A leucine on a strand of the PepSY domain-containing protein from Xanthomonadales offers a hydrophobic foothold amid polar and charged neighbours. This protein is the target of a 72-residue minibinder.

Target sequence: MSIRTTFPVLSLALFLAAGSAHAEVTLQQAIEKVQRDTGGKVLSAEPIQVGKKKIYRIKVLTRDGQVRVIQVTADDN

Starting binder: SNSEVEENPFKSPKKNRLIAKVFERLVAEAKALGMSSPEAIIRYISPSMDAVMPYIANLSDDEAEEFLKKLQ

In silico complex, binder last:
Amino acid sequence: MSIRTTFPVLSLALFLAAGSAHAEVTLQQAIEKVQRDTGGKVLSAEPIQVGKKKIYRIKVLTRDGQVRVIQVTADDN
Amino acid sequence: SNSEVEENPFKSPKKNRLIAKVFERLVAEAKALGMSSPEAIIRYISPSMDAVMPYIANLSDDEAEEFLKKLQ
């Protein structure tokens, strides 16, 4: 599915064609980032709103058998 | 994107292995229900994983080992 980032306008009838192209990291992207950064298995992920910030609280089992808690900020602009 | 790392809340190898076994069982359950994407599986198992981790943290190592034997 292509994301179009050059036109900011969202029409009510076609809002699926014009998304918020650069605003937030999705849950899927946060899971993938943690898997890449740690080489581990994501055990759980919980989105949390802290003031203006959306944070994914991700628990990962690392390859050496440790459980770590990693917070990924969704607002990275 | 920015991320921050908290300290590891679990320092017991037996408890961490138990967590891994519970995770494997829950993932297998999600797949048996027809889930295939990582996001769908994680959404399904997350409430259970988040409830079970504090429970396991409060076990003794002997109790954790007994549960490991039962979760073959």
């Amino acid at each position: 599915m292509s994301i179009r980032t050059t036109f900011p306008v969202l029409s009510l009838a076609l809002f699926l064609a014009a998304g918020s192209a650069h605003a937030e990291v999705t849950l899927q992207q946060a899971i993938e980032k943690v898997q890449r950064d740690t080489g581990g298995k994501v055990l759980s992920a919980e989105p949390i709103q802290v003031g203006k910030k959306k944070i994914y609280r991700i628990k990962v089992l690392t390859r050496d058998g440790q459980v770590r808690v990693i917070q990924v900020t969704a607002d990275d602009n | 994107s920015n991320s921050e790392v908290e300290e590891n809340p679990f320092k017991s190898p037996k408890k961490n292995r138990l967590i891994a076994k519970v995770f494997e069982r829950l993932v297998a359950e999600a797949k048996a229900l027809g889930m295939s994407s990582p996001e769908a599986i994680i959404r399904y198992i997350s409430p259970s994983m988040d409830a079970v981790m504090p429970y396991i943290a409060n076990l003794s190592d002997d109790e954790a080992e007994e549960f490991l034997k039962k979760l073959q």

At the start, binder F23 and M49 rest against that leucine, target L43. Each step mutates the working design, meaning the best so far. All structures and binding effects are computed, not measured, and may be mistaken.

## Step 1: D50S

Problem: Is it true that D50S leaves predicted binding unaffected?

Solution: No, predicted binding drops sharply. In the binder's second helix, D50 hydrogen-bonds to target S44 and forms a salt bridge with target K59. With serine, no reliable binding pose emerges, suggesting that these links outweigh repulsion from nearby target E46.

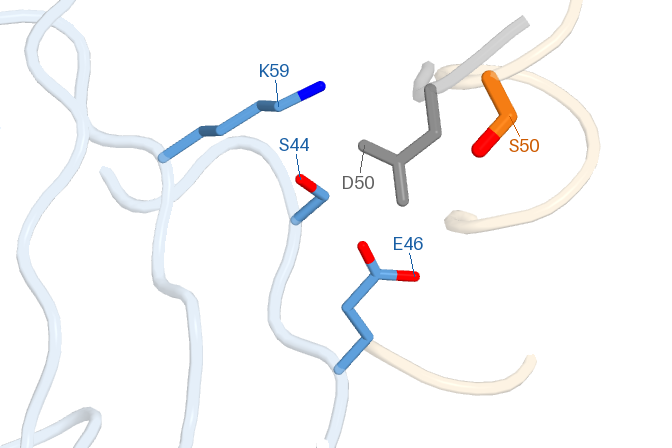
D50S, with the old side chain gray, the new one orange, and target S44, E46 and K59 blue. In every panel, a dashed line is a polar contact in that particular model; the description keeps to bonds found in a majority of the models.

## Step 2: E6I/N8Y

Problem: Assess whether E6I/N8Y is likely to gain or lose affinity.

Solution: It is predicted to lose heavily. Binder strand residue E6 only grazes target V69, while loop residue N8 hydrogen-bonds to the backbone of target V67. The variant cannot be placed with confidence. Tyrosine may be too bulky to preserve that bond, though neither mutation is tested alone.

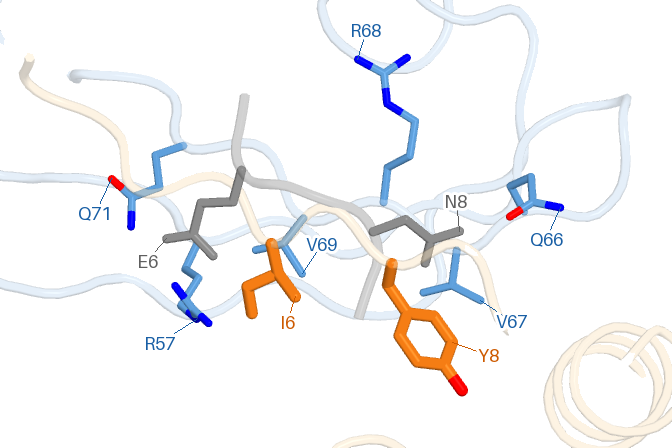
E6I/N8Y overlaid on the earlier pose, near target R57, V67 and V69.

## Step 3: V5Y/N8S

Problem: Does V5Y/N8S lose or gain affinity relative to the working design?

Solution: It loses much of its predicted affinity. Binder V5 lightly brushes target R68, V69 and I70, and the variant has no dependable pose. Tyrosine might crowd that strand, or serine might fall short of the target V67 backbone that binder N8 reaches.

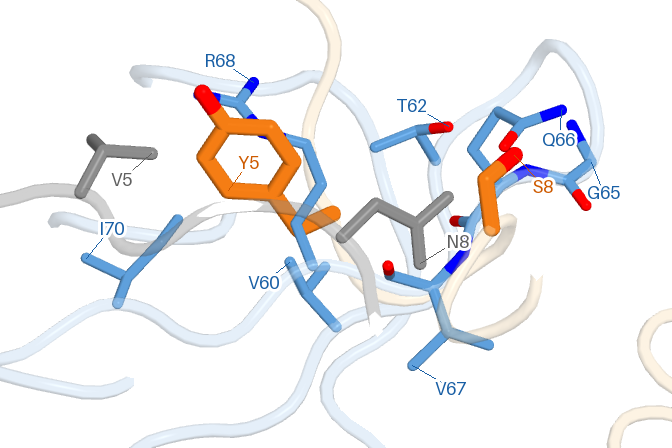
V5Y/N8S overlaid on the earlier pose, near target V67, R68 and I70.

## Step 4: N16Y/R43E

Problem: Would you regret ordering N16Y/R43E, binding-wise?

Solution: Probably; modelled binding gets far worse. N16, in the binder's first helix, hydrogen-bonds to the backbone of target G65, and binder R43 lies against target L27. A bulky ring at one site and a charge reversal at the other leave no convincing pose; either could be responsible.

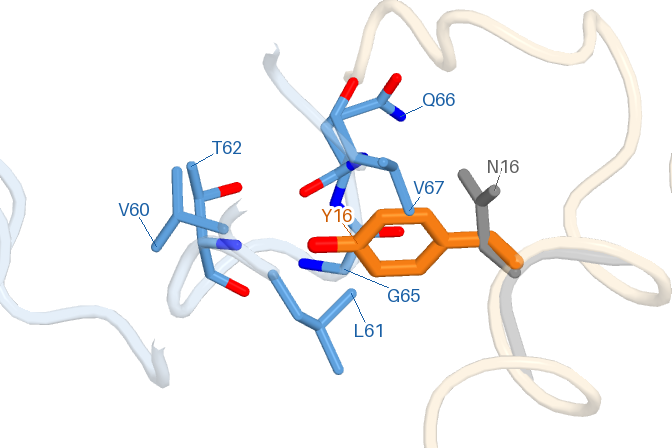
N16Y overlaid on the earlier pose, near target G65, Q66 and V67.

## Step 5: F23S/M49L

Problem: Is it true that F23S/M49L makes no difference to binding?

Solution: No, computed binding falls steeply. Both original binder residues cover target L43, and F23 also meets target K41. Serine removes the ring and leucine shortens the reach, which plausibly uncovers this patch and explains the lack of a credible pose.

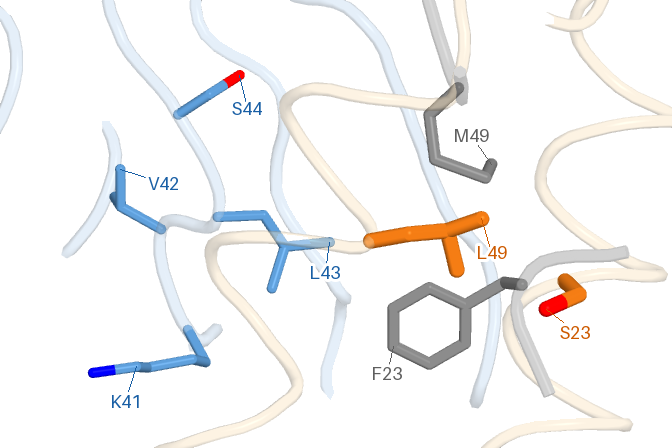
F23S/M49L beside target K41, V42, L43 and S44.

## Step 6: V5L/I42Y

Problem: Assess the likely effect of V5L/I42Y on affinity.

Solution: A large loss is predicted, so the start remains the working design. Binder I42 nestles among target I31, V42, S44 and A45, whereas binder V5 is peripheral. The variant docks uncertainly, perhaps because tyrosine overfills that hollow, although V5L may contribute.

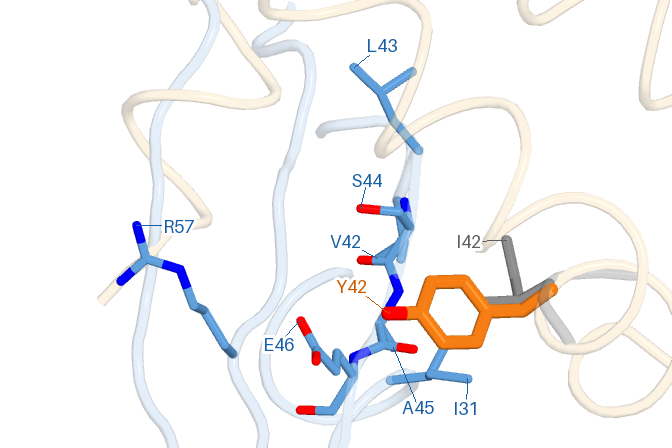
I42Y overlaid on the earlier pose, among target I31, V42, S44 and A45.

## Step 7: P38N

Problem: Can you tell whether P38N loses or gains affinity?

Solution: It gains greatly in predicted affinity and becomes the working design. In the binder's second helix, proline scarcely reaches target Q28, while asparagine rests against it. The pose shifts: binder I19 meets target L43, binder I41 meets target I31, and binder I42 trades target S44 for L27. Removing the rigid proline may let the helices settle into better hydrophobic packing.

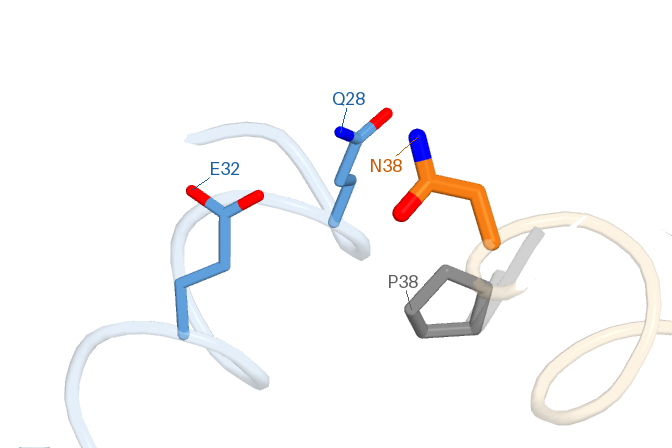
P38N beside target Q28 and E32.

## Step 8: V5E/F23H

Problem: Is V5E/F23H an order you would regret?

Solution: No, predicted binding improves, and both mutations are carried forward. Where valine only skimmed target R68, binder E5 forms a salt bridge with it and also touches target I70. Binder H23 keeps the ring's contacts with target K41 and L43 and adds a hydrogen bond to the target V42 backbone. Either new polar link may help, even as the pose shifts and sheds some packing against the target helix.

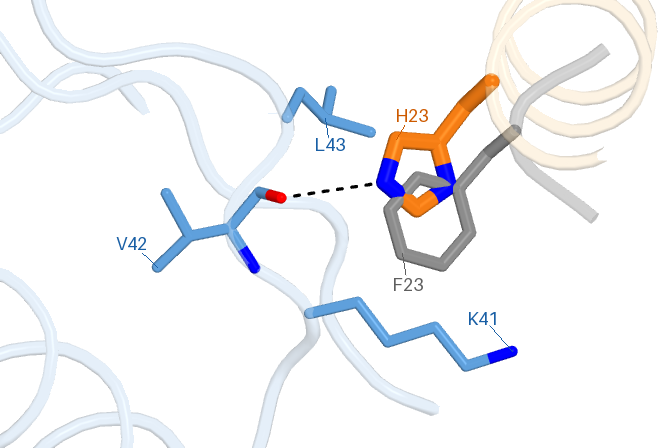
F23H beside target K41, V42 and L43.

## Step 9: N38P

Problem: Is it true that N38P leaves binding as it is?

Solution: No, binding is predicted to drop. Binder N38 now hydrogen-bonds to target Q35, whereas proline merely grazes target I31. Proline cannot donate a hydrogen bond and constrains the backbone, which may explain why it trails asparagine in both comparisons.

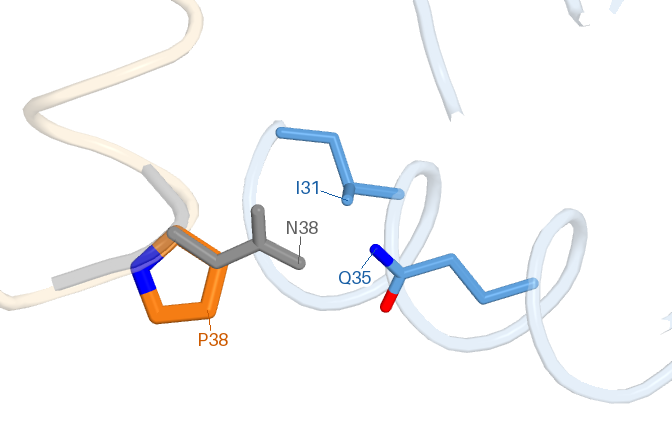
N38P beside target I31 and Q35.

## Step 10: E5D

Problem: Assess whether E5D is likely to raise or lower affinity.

Solution: It lowers predicted affinity greatly. Aspartate keeps the salt bridge to target R68 but loses glutamate's packing against R68 and I70. Backbone bonds from binder N2 and E4 to target T73 and Q71 also vanish, so the shorter side chain may pull the paired strands out of alignment.

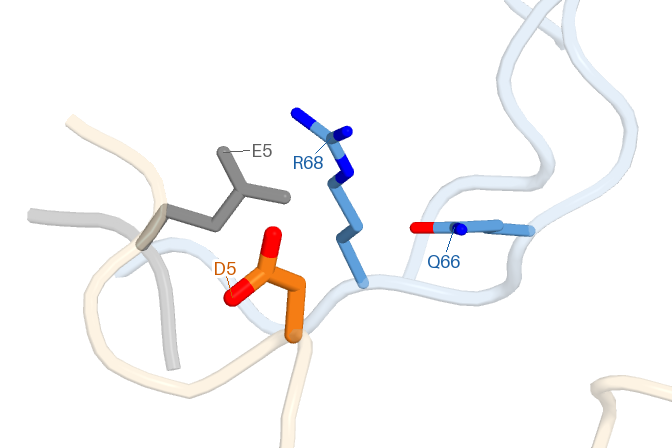
E5D near target Q66 and R68, with the old binder overlaid on the new pose.

## Step 11: N2E

Problem: Relative to the working design, does N2E lose or gain affinity?

Solution: It loses predicted affinity. Binder loop residue N2 pairs backbone to backbone with target T73; glutamate holds no lasting contact, and pairing with target Q71 and V69 also lapses. These main-chain contacts do not reveal why the side chain matters.

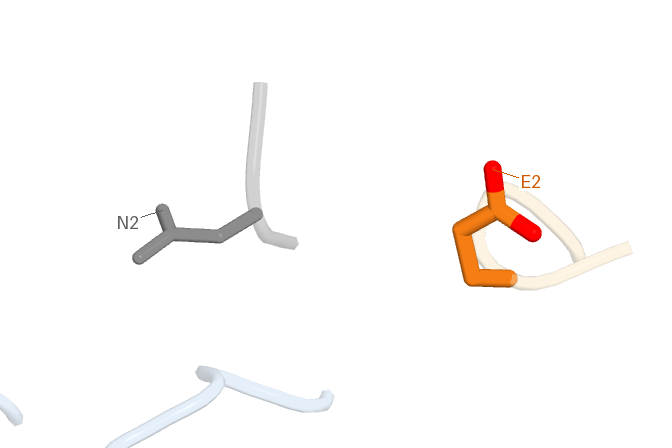
N2E, with the old binder overlaid on the new pose and no target residue close enough to draw.

## Step 12: S3I/N16L

Problem: Would ordering S3I/N16L be cause for regret?

Solution: Probably; computed binding worsens. On the binder strand, isoleucine contacts target K33 and I70 where serine met V72. Binder L16 touches target Q66 and V67 but cannot make asparagine's hydrogen bond to target G65. The added hydrophobic contact apparently fails to repay these losses.

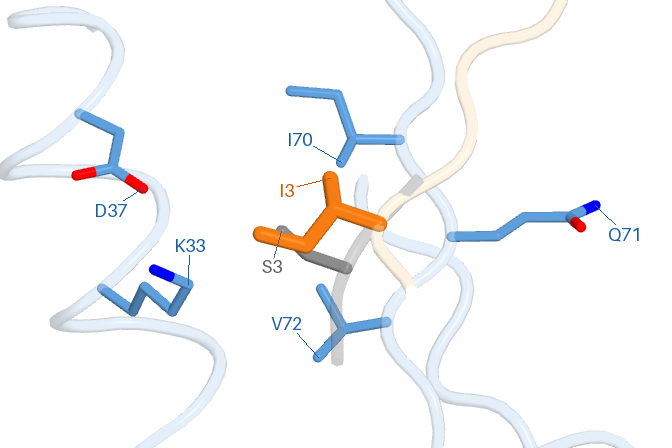
S3I near target K33, I70 and V72.

## Step 13: E4D/N16D

Problem: Is it true that binding is indifferent to E4D/N16D?

Solution: No, predicted binding is far weaker. Binder position 4 keeps its backbone bond to target Q71, but binder D16 leaves target G65 and V67 for Q66. Charged aspartate cannot donate a side-chain hydrogen bond to a carbonyl, a plausible cause. Binder E6 also loses its hold on target Q71, and E4D may share the blame.

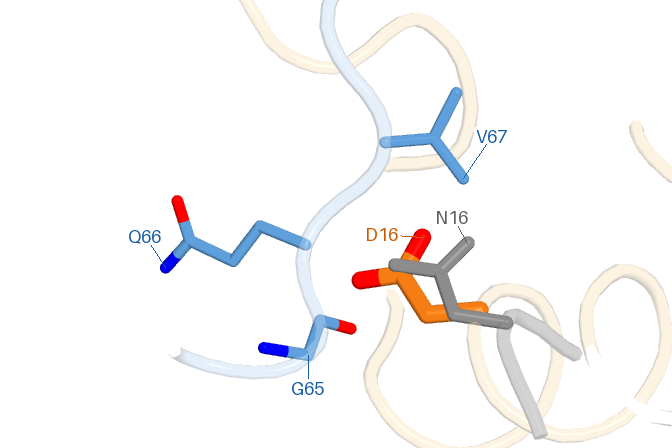
N16D beside target G65, Q66 and V67.

## Step 14: I42H/M49W

Problem: Assess which way I42H/M49W is likely to move affinity.

Solution: A steep decline is predicted. Binder I42 occupies the hollow by target I31 and V42, and binder M49 covers target L43. With rings at both positions, no trustworthy pose is found. Histidine may be too polar, tryptophan too large, or both.

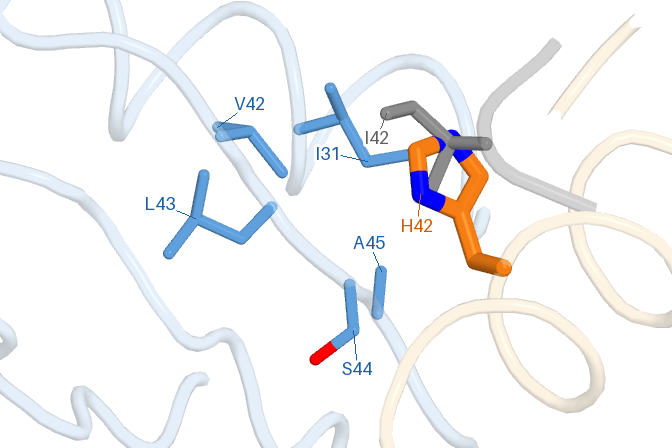
I42H among target I31, V42, S44 and A45.

## Step 15: N8Q/S46A

Problem: Does N8Q/S46A lose or gain affinity against the working design?

Solution: It loses a great deal of modelled affinity. Binder Q8 drops asparagine's bond to the target V67 backbone. In the second helix, binder A46 still touches target S44 but lacks the hydroxyl that bonded to the target A45 backbone. Both sites seem to need a precisely placed polar group, though their effects are not separated.

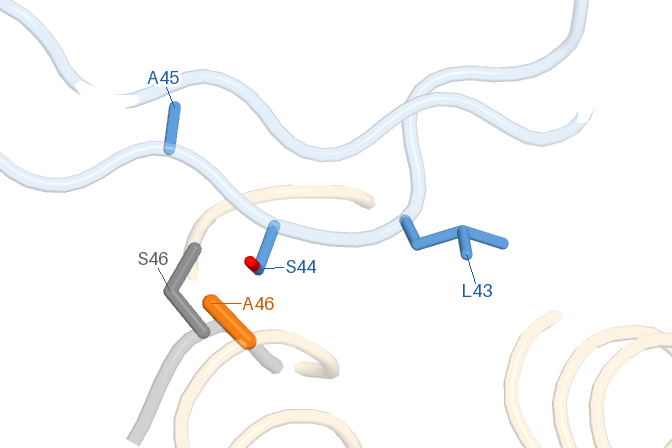
S46A beside target L43, S44 and A45.

## Step 16: E5I/V22Y

Problem: As far as binding goes, would you regret choosing E5I/V22Y?

Solution: Probably; binding is expected to weaken. Binder I5 gives up the salt bridge with target R68 and only brushes target V69 and I70. Position 22, in the binder's first helix, has no stable target contact before or after, making the lost charge pair the likelier cause.

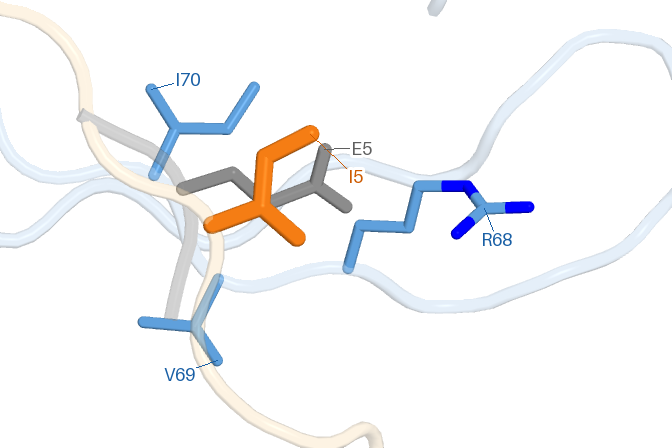
E5I beside target R68, V69 and I70.

## Step 17: E4F/A20G

Problem: Is it true that E4F/A20G has no effect on binding?

Solution: No, predicted binding rises, and both mutations join the working design. Local contacts do not explain this: binder position 4 keeps its backbone bond to target Q71, and binder position 20 still hardly reaches target L61. The benefit may be indirect. Elsewhere, binder N8, N38 and I41 gain packing with target V69, Q28 and I31 respectively, while other contacts lapse.

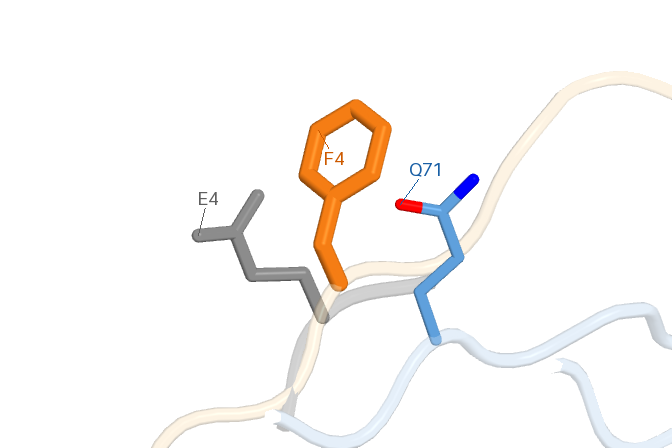
E4F beside target Q71.

## Step 18: N38Y/M53Y

Problem: Assess whether N38Y/M53Y is likely to gain or lose affinity.

Solution: It is predicted to lose heavily. Binder Y38 leaves target Q28 for I31 and Q35, hydrogen-bonding to Q35 and the target V42 backbone. Binder Y53 keeps target K59 but trades L43 for V67. Binder I41 and I42 lose packing with target I31 and L27, so the rings may win their contacts by displacing the second helix.

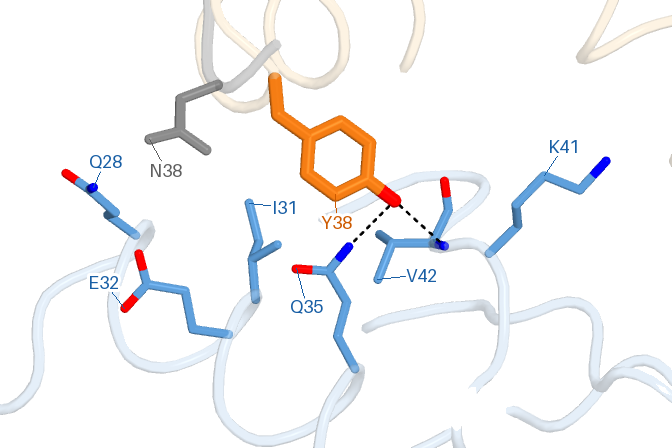
N38Y near target Q28, I31, Q35 and V42.

## Step 19: N38E

Problem: Can you say whether N38E loses or gains affinity?

Solution: Neither; predicted affinity is about the same, and the working design keeps N38. Glutamate rests against target Q28 as asparagine does, and the like charge of nearby target E32 appears to cost little.

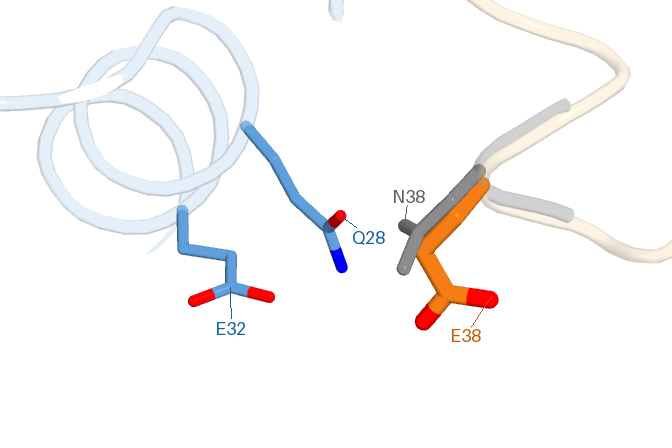
N38E beside target Q28 and E32.

## The resulting design

The best design overall carries E4F/V5E/A20G/F23H/P38N. It is predicted to bind far better than the start, with a confidently modelled interface.

Final binder: SNSFEEENPFKSPKKNRLIGKVHERLVAEAKALGMSSNEAIIRYISPSMDAVMPYIANLSDDEAEEFLKKLQ

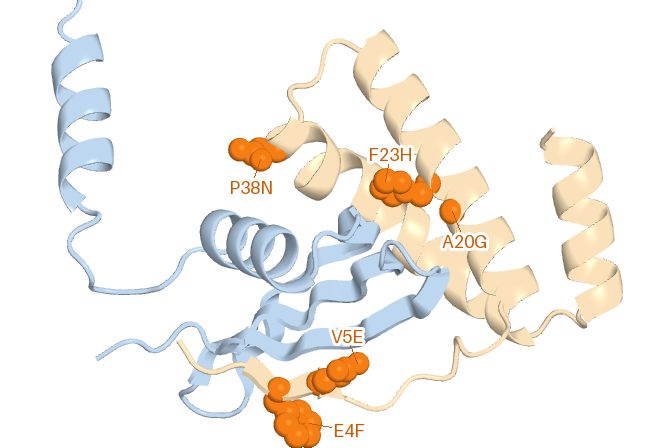
The final complex, with the target pale blue, the binder pale orange and side chains that differ from the start as orange spheres.

## What this target wants

The predictions favor a binder strand paired with the backbone of target V69, Q71 and T73, with binder E5 and E6 forming salt bridges to target R68 and R57. They also favor polar side chains that reach the target backbone: binder N8, N16, H23 and S46 bond to target V67, G65, V42 and A45 respectively. Binder D50 supplies an acid for target S44 and K59.

For packing, the models prefer aliphatic side chains, with binder I19, M49 and M53 around target L43, and binder I41 and I42 against the target helix. Binder position 38 accepts asparagine or glutamate.

In the binder, the predictions argue against proline at 38, aspartate at 5, glutamate at 2 and serine at 50. Less certainly, since the evidence comes from paired mutations, they discourage replacing N8 or N16 and putting rings at 42, 49 or 53.